A helical tyrosine, flanked by hydrophobic side chains and basic residues, marked this site on a DUF6973 domain-containing protein from Christiangramia. The starting design was a 78-residue minibinder with three helices. All structures and binding effects described here were computed, and none was measured.

Target: MLIWNRLKSLNFRQILRLSKFFITRPLYIIPTYKATRRTLKICNTKFGKEHHLDNKANAFRHALWNFILCEAYFEISKSVEKALFQSKRITDLHEDLFPNSAPARLMDLHNNKVGRTLFNMDNQLEIVNHLELMMENARKLAPFPEVKNSDTYLVYLED

Starting binder: MEESGERDEFMRELDAIFRRRGLDEDDAEVFLRFVAAFAIWMRFDKDDDDEIDEEIDEELDAHEEPLEERLRRLFREQ

Co-folded model of the target and the binder:
Amino acid sequence: MLIWNRLKSLNFRQILRLSKFFITRPLYIIPTYKATRRTLKICNTKFGKEHHLDNKANAFRHALWNFILCEAYFEISKSVEKALFQSKRITDLHEDLFPNSAPARLMDLHNNKVGRTLFNMDNQLEIVNHLELMMENARKLAPFPEVKNSDTYLVYLED
Amino acid sequence: MEESGERDEFMRELDAIFRRRGLDEDDAEVFLRFVAAFAIWMRFDKDDDDEIDEEIDEELDAHEEPLEERLRRLFREQ
């Protein structure tokens, strides 16, 4: 079993934290998995391995992930507010469990919020096409606070 | 940080979580497989081998409906 071969690389603390999260949210287990897998398939098709770097493709992935999570959670609760809330909780947990450099964390948190904001504005948005346009106009992350207060653009660290 | 004793403690805590929620061994295994697969994908540093992805999907799809229905029933009764 390939999953079990990869279990040796997993942190048991991460598995425990995720188990605690999902055991209290049983209806969210499968939709979260499917949303995450769909995000990765779209990004692998569009960008190959480049979306694993701290670039515009990575920014695209984070926003897409949050939007697709919101779609999945909205189908469960039929509430935009609950979808936004649950998507924020799992993606914040992701940033806590898989720490990165401080600039990369700021980039990821910003782009996560962009995806949720787009869902809040228009939950029927053609998200892939929209994010392609936003990726072209993405801005390099600035060290100043004003970047974290604008949900109108994606941010990235490296070309 | 991952000593043998710490690993055993984490495994006991997982078992307590499953027992408290009434998951039998088969459902607990399926639940843990979903969590493990999700933890792999959350790293976003996965292998690009589609055969691995298809194997994971086939295994999870075979158990999706039974586990989801079991979990729904358990939480409706609590």

That tyrosine, target Tyr33, initially contacted binder Phe34, Trp41, Asp57 and Leu60. Each candidate introduced swaps into the reference, the best binder up to that point, and was compared with it.

## Candidate 1

For I52M, the predicted effect was positive. In binder helix 3, Ile52 had only grazed target Arg6, whereas the longer, flexible methionine packed against target Leu2, a plausible hydrophobic gain. Binder Phe31 also reached target Pro26, and binder Arg21 formed a hydrogen bond to the backbone of target Ile23. This candidate became the reference.

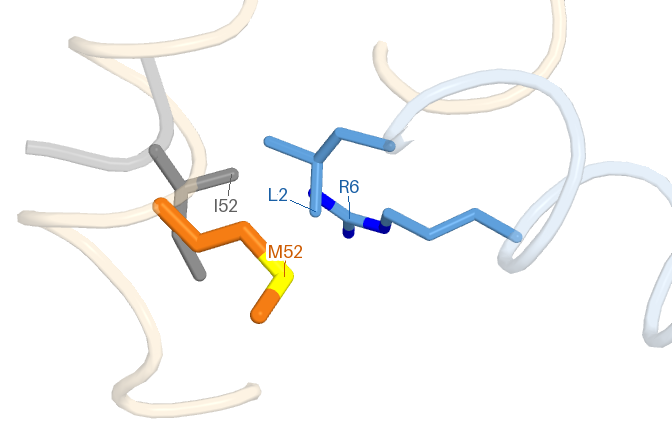
I52M with target Leu2 and Arg6, showing the old side chain in gray, the new one in orange and target residues in blue. Dashes in these pictures mark polar contacts in a single prediction; the text counts only contacts that most of the models share.

## Candidate 2

F34V+K46Q+M52D+D57E was predicted to bind much more weakly. In helix 2, the smaller Val34 kept target Ile29 and Ile30 but lost Tyr33, while Gln46 in the following loop lost target His52. Asp52 traded target Leu2 for a salt bridge with Arg6. Glu57, though still acidic, lost the aspartate's hydrogen bond to target Tyr33 and salt bridges with Arg37 and Lys41. No single swap could be blamed.

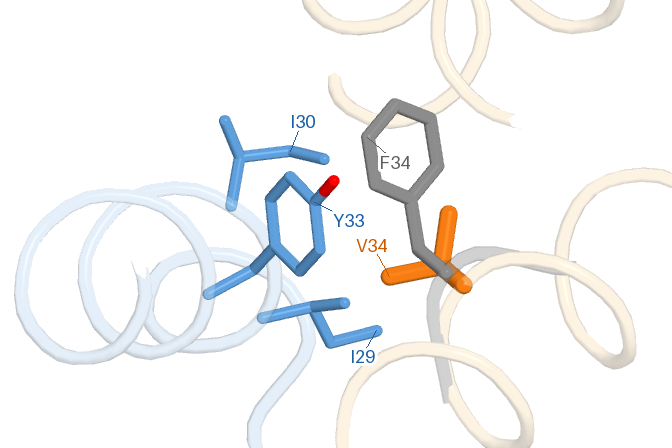
F34V with target Ile29, Ile30 and Tyr33.

## Candidate 3

With D57Y, computed binding went down. The helix 3 aspartate's polar contacts with target Tyr33, Arg37 and Lys41 gave way to a glancing contact with Leu40. A bulky ring appeared ill suited to this basic patch, even though binder Asp61 picked up a salt bridge with target Arg37.

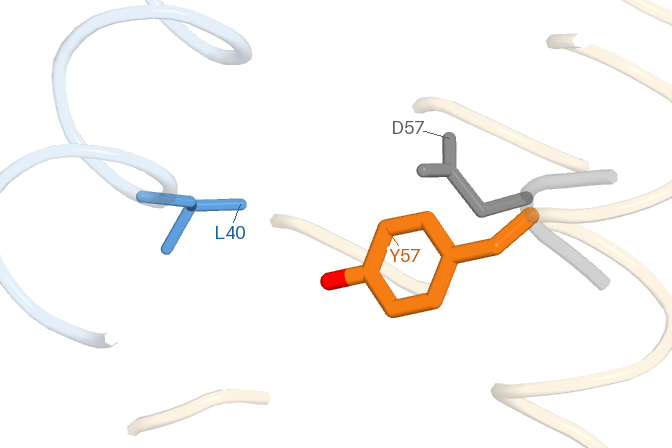
D57Y with target Leu40, the old binder superimposed on the new pose.

## Candidate 4

I17V was predicted to be neutral, and the reference was retained. Both side chains packed from helix 1 against target Ile23, suggesting that the extra carbon of isoleucine added little.

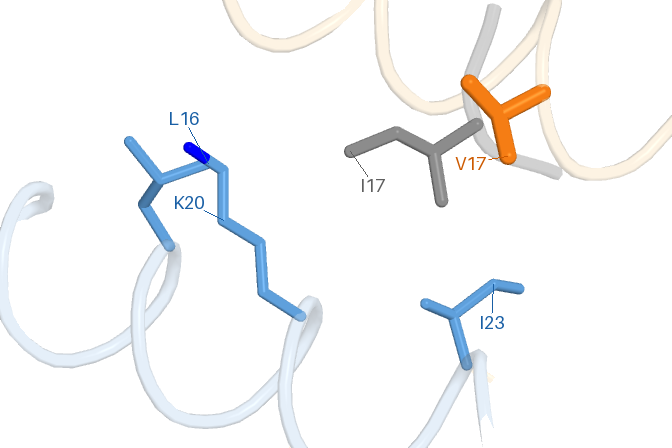
I17V with target Leu16, Lys20 and Ile23.

## Candidate 5

E64A left computed binding essentially unchanged and was not adopted. Alanine in helix 3 kept the contact with target Ile30 but gave up the packing and salt bridge with Lys34. That ion pair seemed dispensable, as those exposed to water often are.

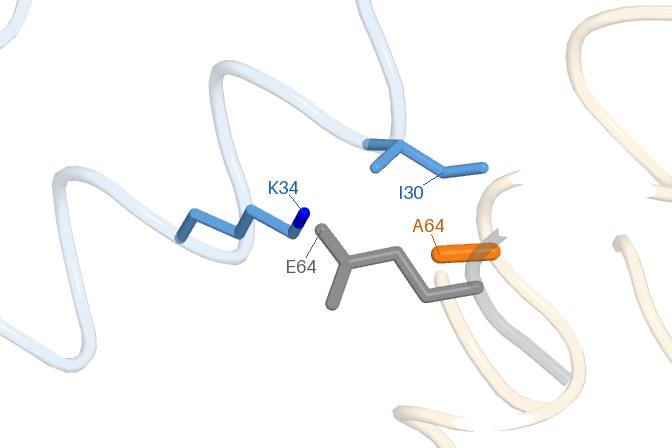
E64A with target Ile30 and Lys34.

## Candidate 6

E68I was inferior by the score. Like the glutamate, the helix 3 isoleucine packed against target Ile30, so greater hydrophobicity brought no new partner. Binder Arg21 lost its hydrogen bond and Phe31 left target Pro26, hinting at less favorable seating.

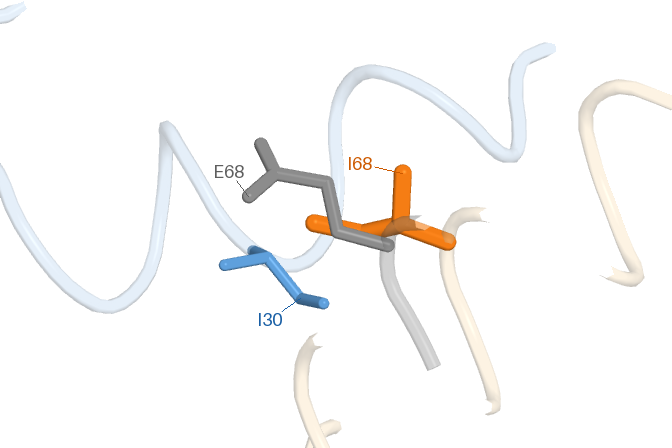
E68I with target Ile30.

## Candidate 7

The predicted effect of R43W+M52W+E55F+D57L was strongly negative. In helix 2, Trp43 kept target Phe98 and exchanged Leu10 for Gln14. In helix 3, Trp52 moved from target Leu2 to Ile3, Phe55 found no stable partner, and Leu57 could not reproduce the aspartate's polar bonds. The binder also shifted on the target, and the individual effects could not be separated.

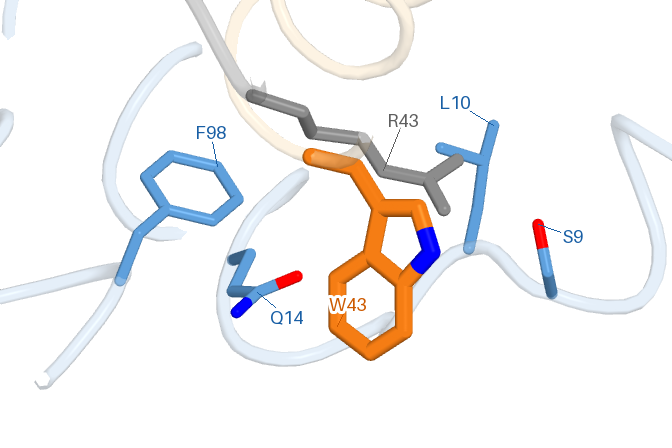
R43W with target Ser9, Leu10, Gln14 and Phe98.

## Candidate 8

L71P was predicted to be highly deleterious. The new residue still contacted target Pro26, but proline lacks a backbone amide hydrogen and probably distorted helix 3. Consistent with a wider disturbance, binder Phe18 lost target Ile23, Arg21 lost its hydrogen bond, and Phe31 lost target Pro26.

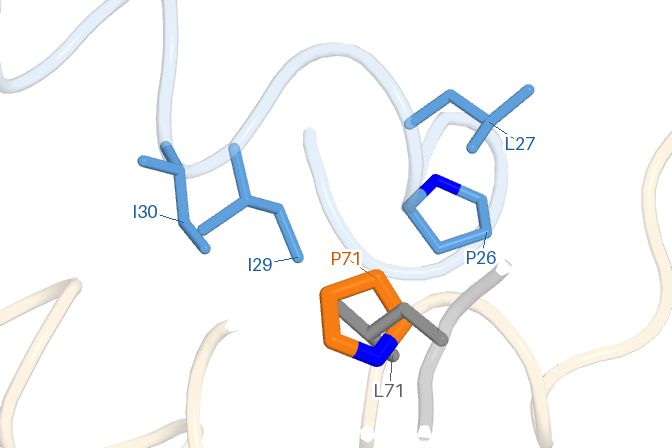
L71P with target Pro26, Leu27, Ile29 and Ile30.

## Candidate 9

L14M made no appreciable difference to predicted binding and was not kept. Methionine in helix 1 preserved the packing against target Leu16 and also reached Ser19. Either of these similarly sized hydrophobic residues appeared adequate.

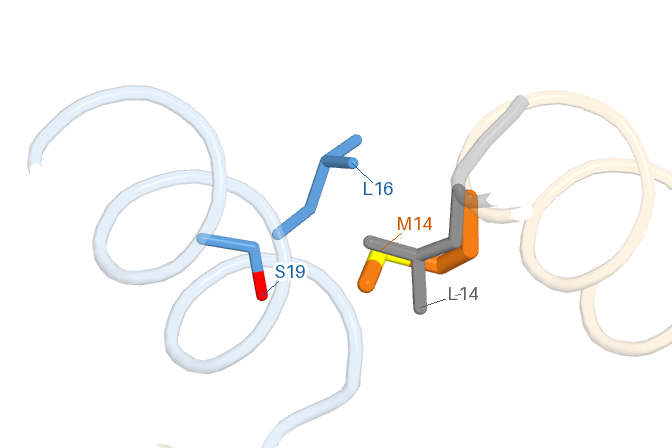
L14M with target Leu16 and Ser19.

## Candidate 10

With I17F+R21L+F44Y+D48W, computed binding fell sharply. Phe17 retained target Ile23, but Leu21 lost both the packing and the hydrogen bond to that residue. In the loop after helix 2, Tyr44 kept target Leu40, His52 and Arg61 while losing Trp65 and His94, and Trp48 packed against target Lys49 and His52. The losses at binder positions 21 and 44 were plausible causes, though neither was isolated.

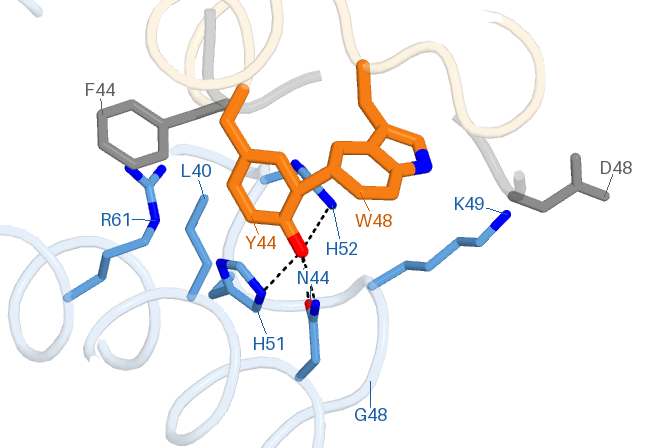
F44Y+D48W with target Leu40, Asn44, Gly48, Lys49, His51, His52 and Arg61.

## Candidate 11

L14V+L32M+E59M+F75W was predicted to bind more weakly. The shorter Val14 no longer reached target Leu16, and in helix 2 Met32 contacted target Ser19 in place of Trp4. In helix 3, Met59 only brushed target Ile3, while Trp75 kept Pro26. Binder Arg21 and Asp57 also lost hydrogen bonds, leaving several possible explanations.

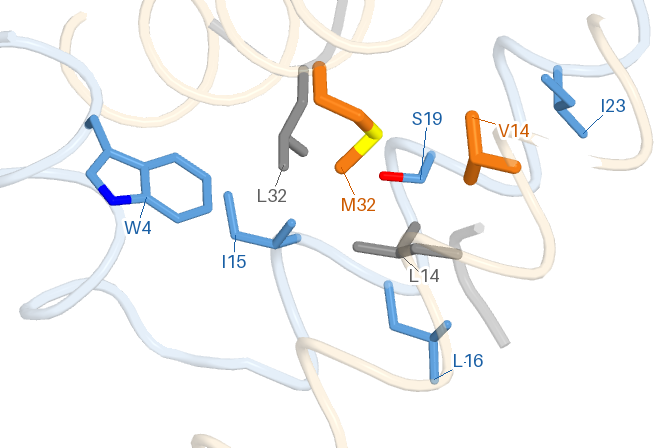
L32M+L14V with target Trp4, Ile15, Leu16, Ser19 and Ile23.

## Candidate 12

For V35M, the predicted effect was negative. Valine in helix 2 had packed against target Leu18 and Ile29; methionine kept Leu18 but replaced Ile29 with Ser19 and Phe22. Nearby, binder Phe31, Ala37 and Phe38 lost target Pro26, Tyr33 and Trp65, respectively. The longer side chain may have crowded an already filled part of the interface.

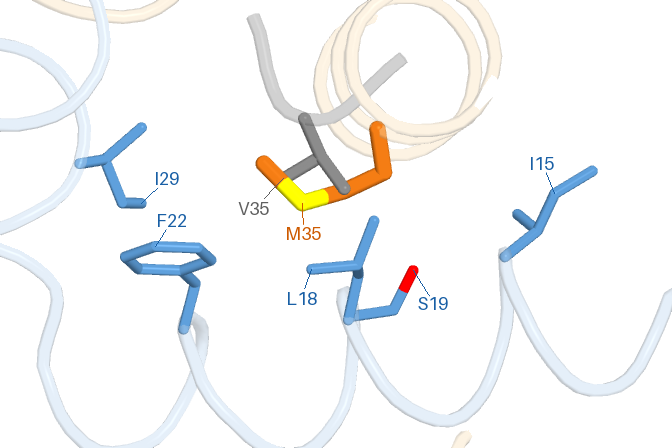
V35M with target Ile15, Leu18, Ser19, Phe22 and Ile29.

## Candidate 13

E59F was predicted to be deleterious. The helix 3 glutamate had lightly touched target Met1, Leu2 and Ile3, and the phenylalanine made no lasting target contact. Contacts also rearranged farther away, but the small local change did not clearly explain the result.

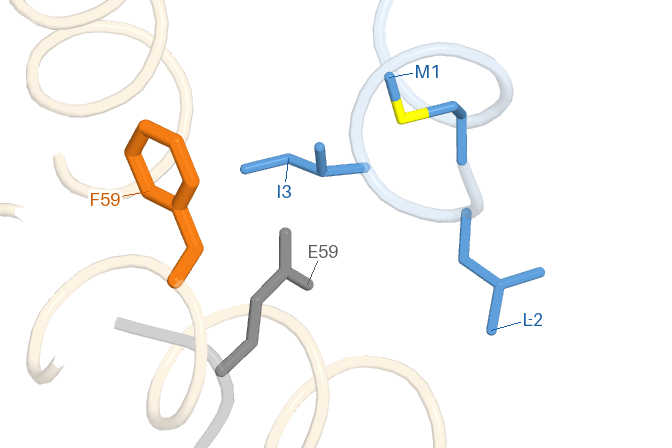
E59F with target Met1, Leu2 and Ile3.

## Candidate 14

L23K lowered computed binding substantially. Leucine, in the loop after helix 1, had only skimmed target Ile23, and lysine had no persistent partner. Binder Ile17 and Arg21 also lost interactions with target Ile23. The leucine may have supported this corner of the binder's fold, a role poorly suited to a charged residue.

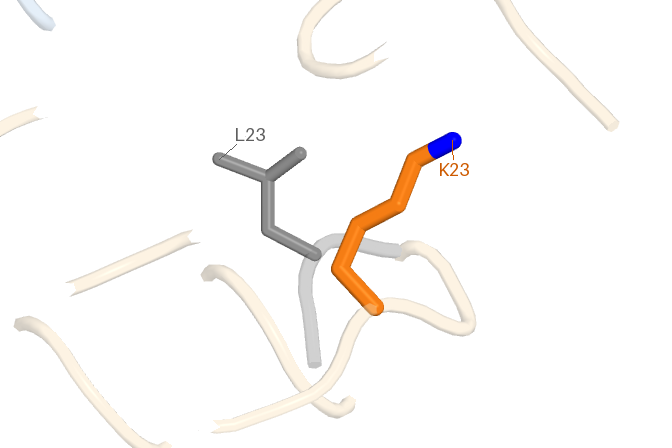
L23K with the old binder superimposed on the new pose and no target residue near enough to be drawn.

## Candidate 15

R33A+A36V+M52E+D57Q was predicted to bind more tightly. In helix 2, Arg33 had made only marginal contacts, whereas Ala33 packed against target Met1 and Trp4. Val36 contacted target Ile3, Leu10 and Ile15 in place of the alanine's Leu7. Glu52 exchanged target Leu2 for a salt bridge with Arg6, and Gln57 gave up the aspartate's salt bridges and bond to target Tyr33 but hydrogen-bonded to Arg37.

A closer fit to the target's N-terminal region was a reasonable explanation, although no swap could be credited alone. Asp52 had also paired with target Arg6 in candidate 2, so that bridge did not guarantee a gain. All four swaps entered the reference.

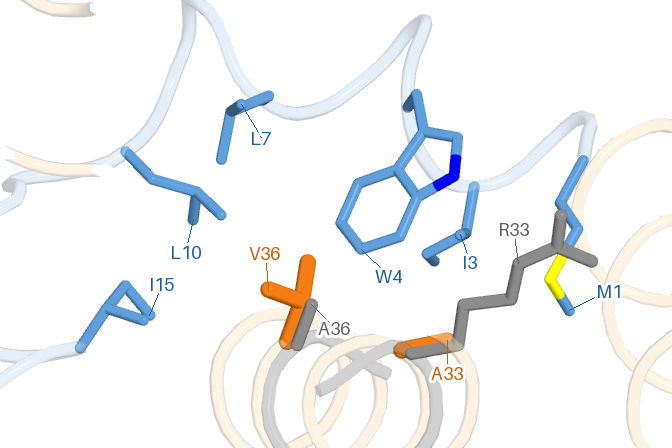
A36V+R33A with target Met1, Ile3, Trp4, Leu7, Leu10 and Ile15.

## Candidate 16

E68Q was superior by the score and was carried forward. The glutamate had packed against target Ile30, whereas glutamine formed a hydrogen bond to the backbone of target Leu27. Its amide can donate to a backbone carbonyl, which neither ionized glutamate nor the isoleucine of candidate 6 can do, and this probably explained the preference.

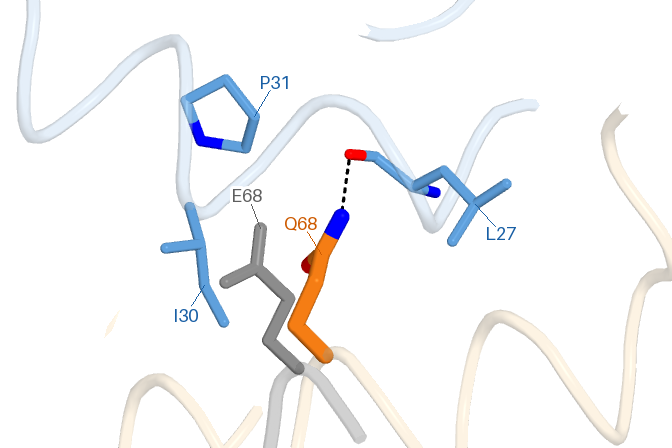
E68Q with target Leu27, Ile30 and Pro31.

## Final design

Candidate 16 was the best overall, carrying R33A+A36V+I52E+D57Q+E68Q relative to the start. Its predicted binding was far better than the starting design's, and its interface was modelled with confidence.

Final binder: MEESGERDEFMRELDAIFRRRGLDEDDAEVFLAFVVAFAIWMRFDKDDDDEEDEEIQEELDAHEEPLQERLRRLFREQ

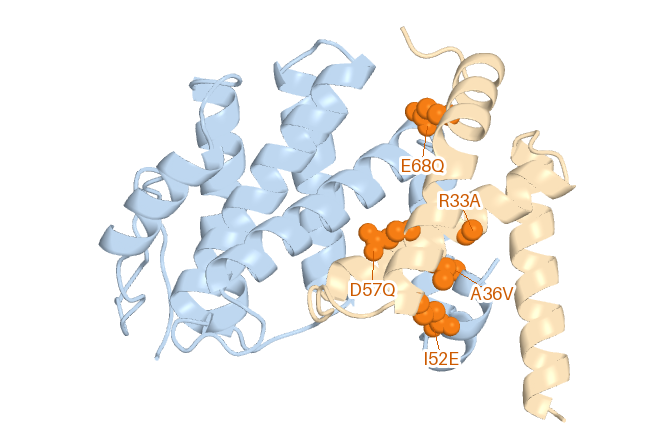
The final complex, with the target in pale blue, the binder in pale orange and side chains differing from the start as orange spheres.

## What the predictions favored

The predictions favored a hydrophobic helix 2 at the center of the interface. Binder Phe31, Phe34, Val35 and Phe38 covered target Leu18, Phe22, Pro26, Ile29, Ile30 and Tyr33, while binder Met42 and Phe44 extended toward target His94 and Trp65. Most of these were never varied alone, but position 35 preferred compact valine to methionine. Small Ala33 and Val36 suited the target's N-terminal region, on evidence from a combined change. In helix 1, leucine or methionine served at position 14, and isoleucine or valine at 17.

Around this core, the favored design placed polar groups beside specific partners: binder Glu52 at target Arg6, Gln57 at target Arg37, and Arg21 and Gln68 at the target backbone of Ile23 and Leu27. Of these, only Gln68 was supported by an isolated gain, and the salt bridge from binder Glu64 appeared optional. The predictions argued against tyrosine at binder position 57, phenylalanine at 59 and isoleucine at 68, and strongly against lysine in place of Leu23 or proline in place of Leu71.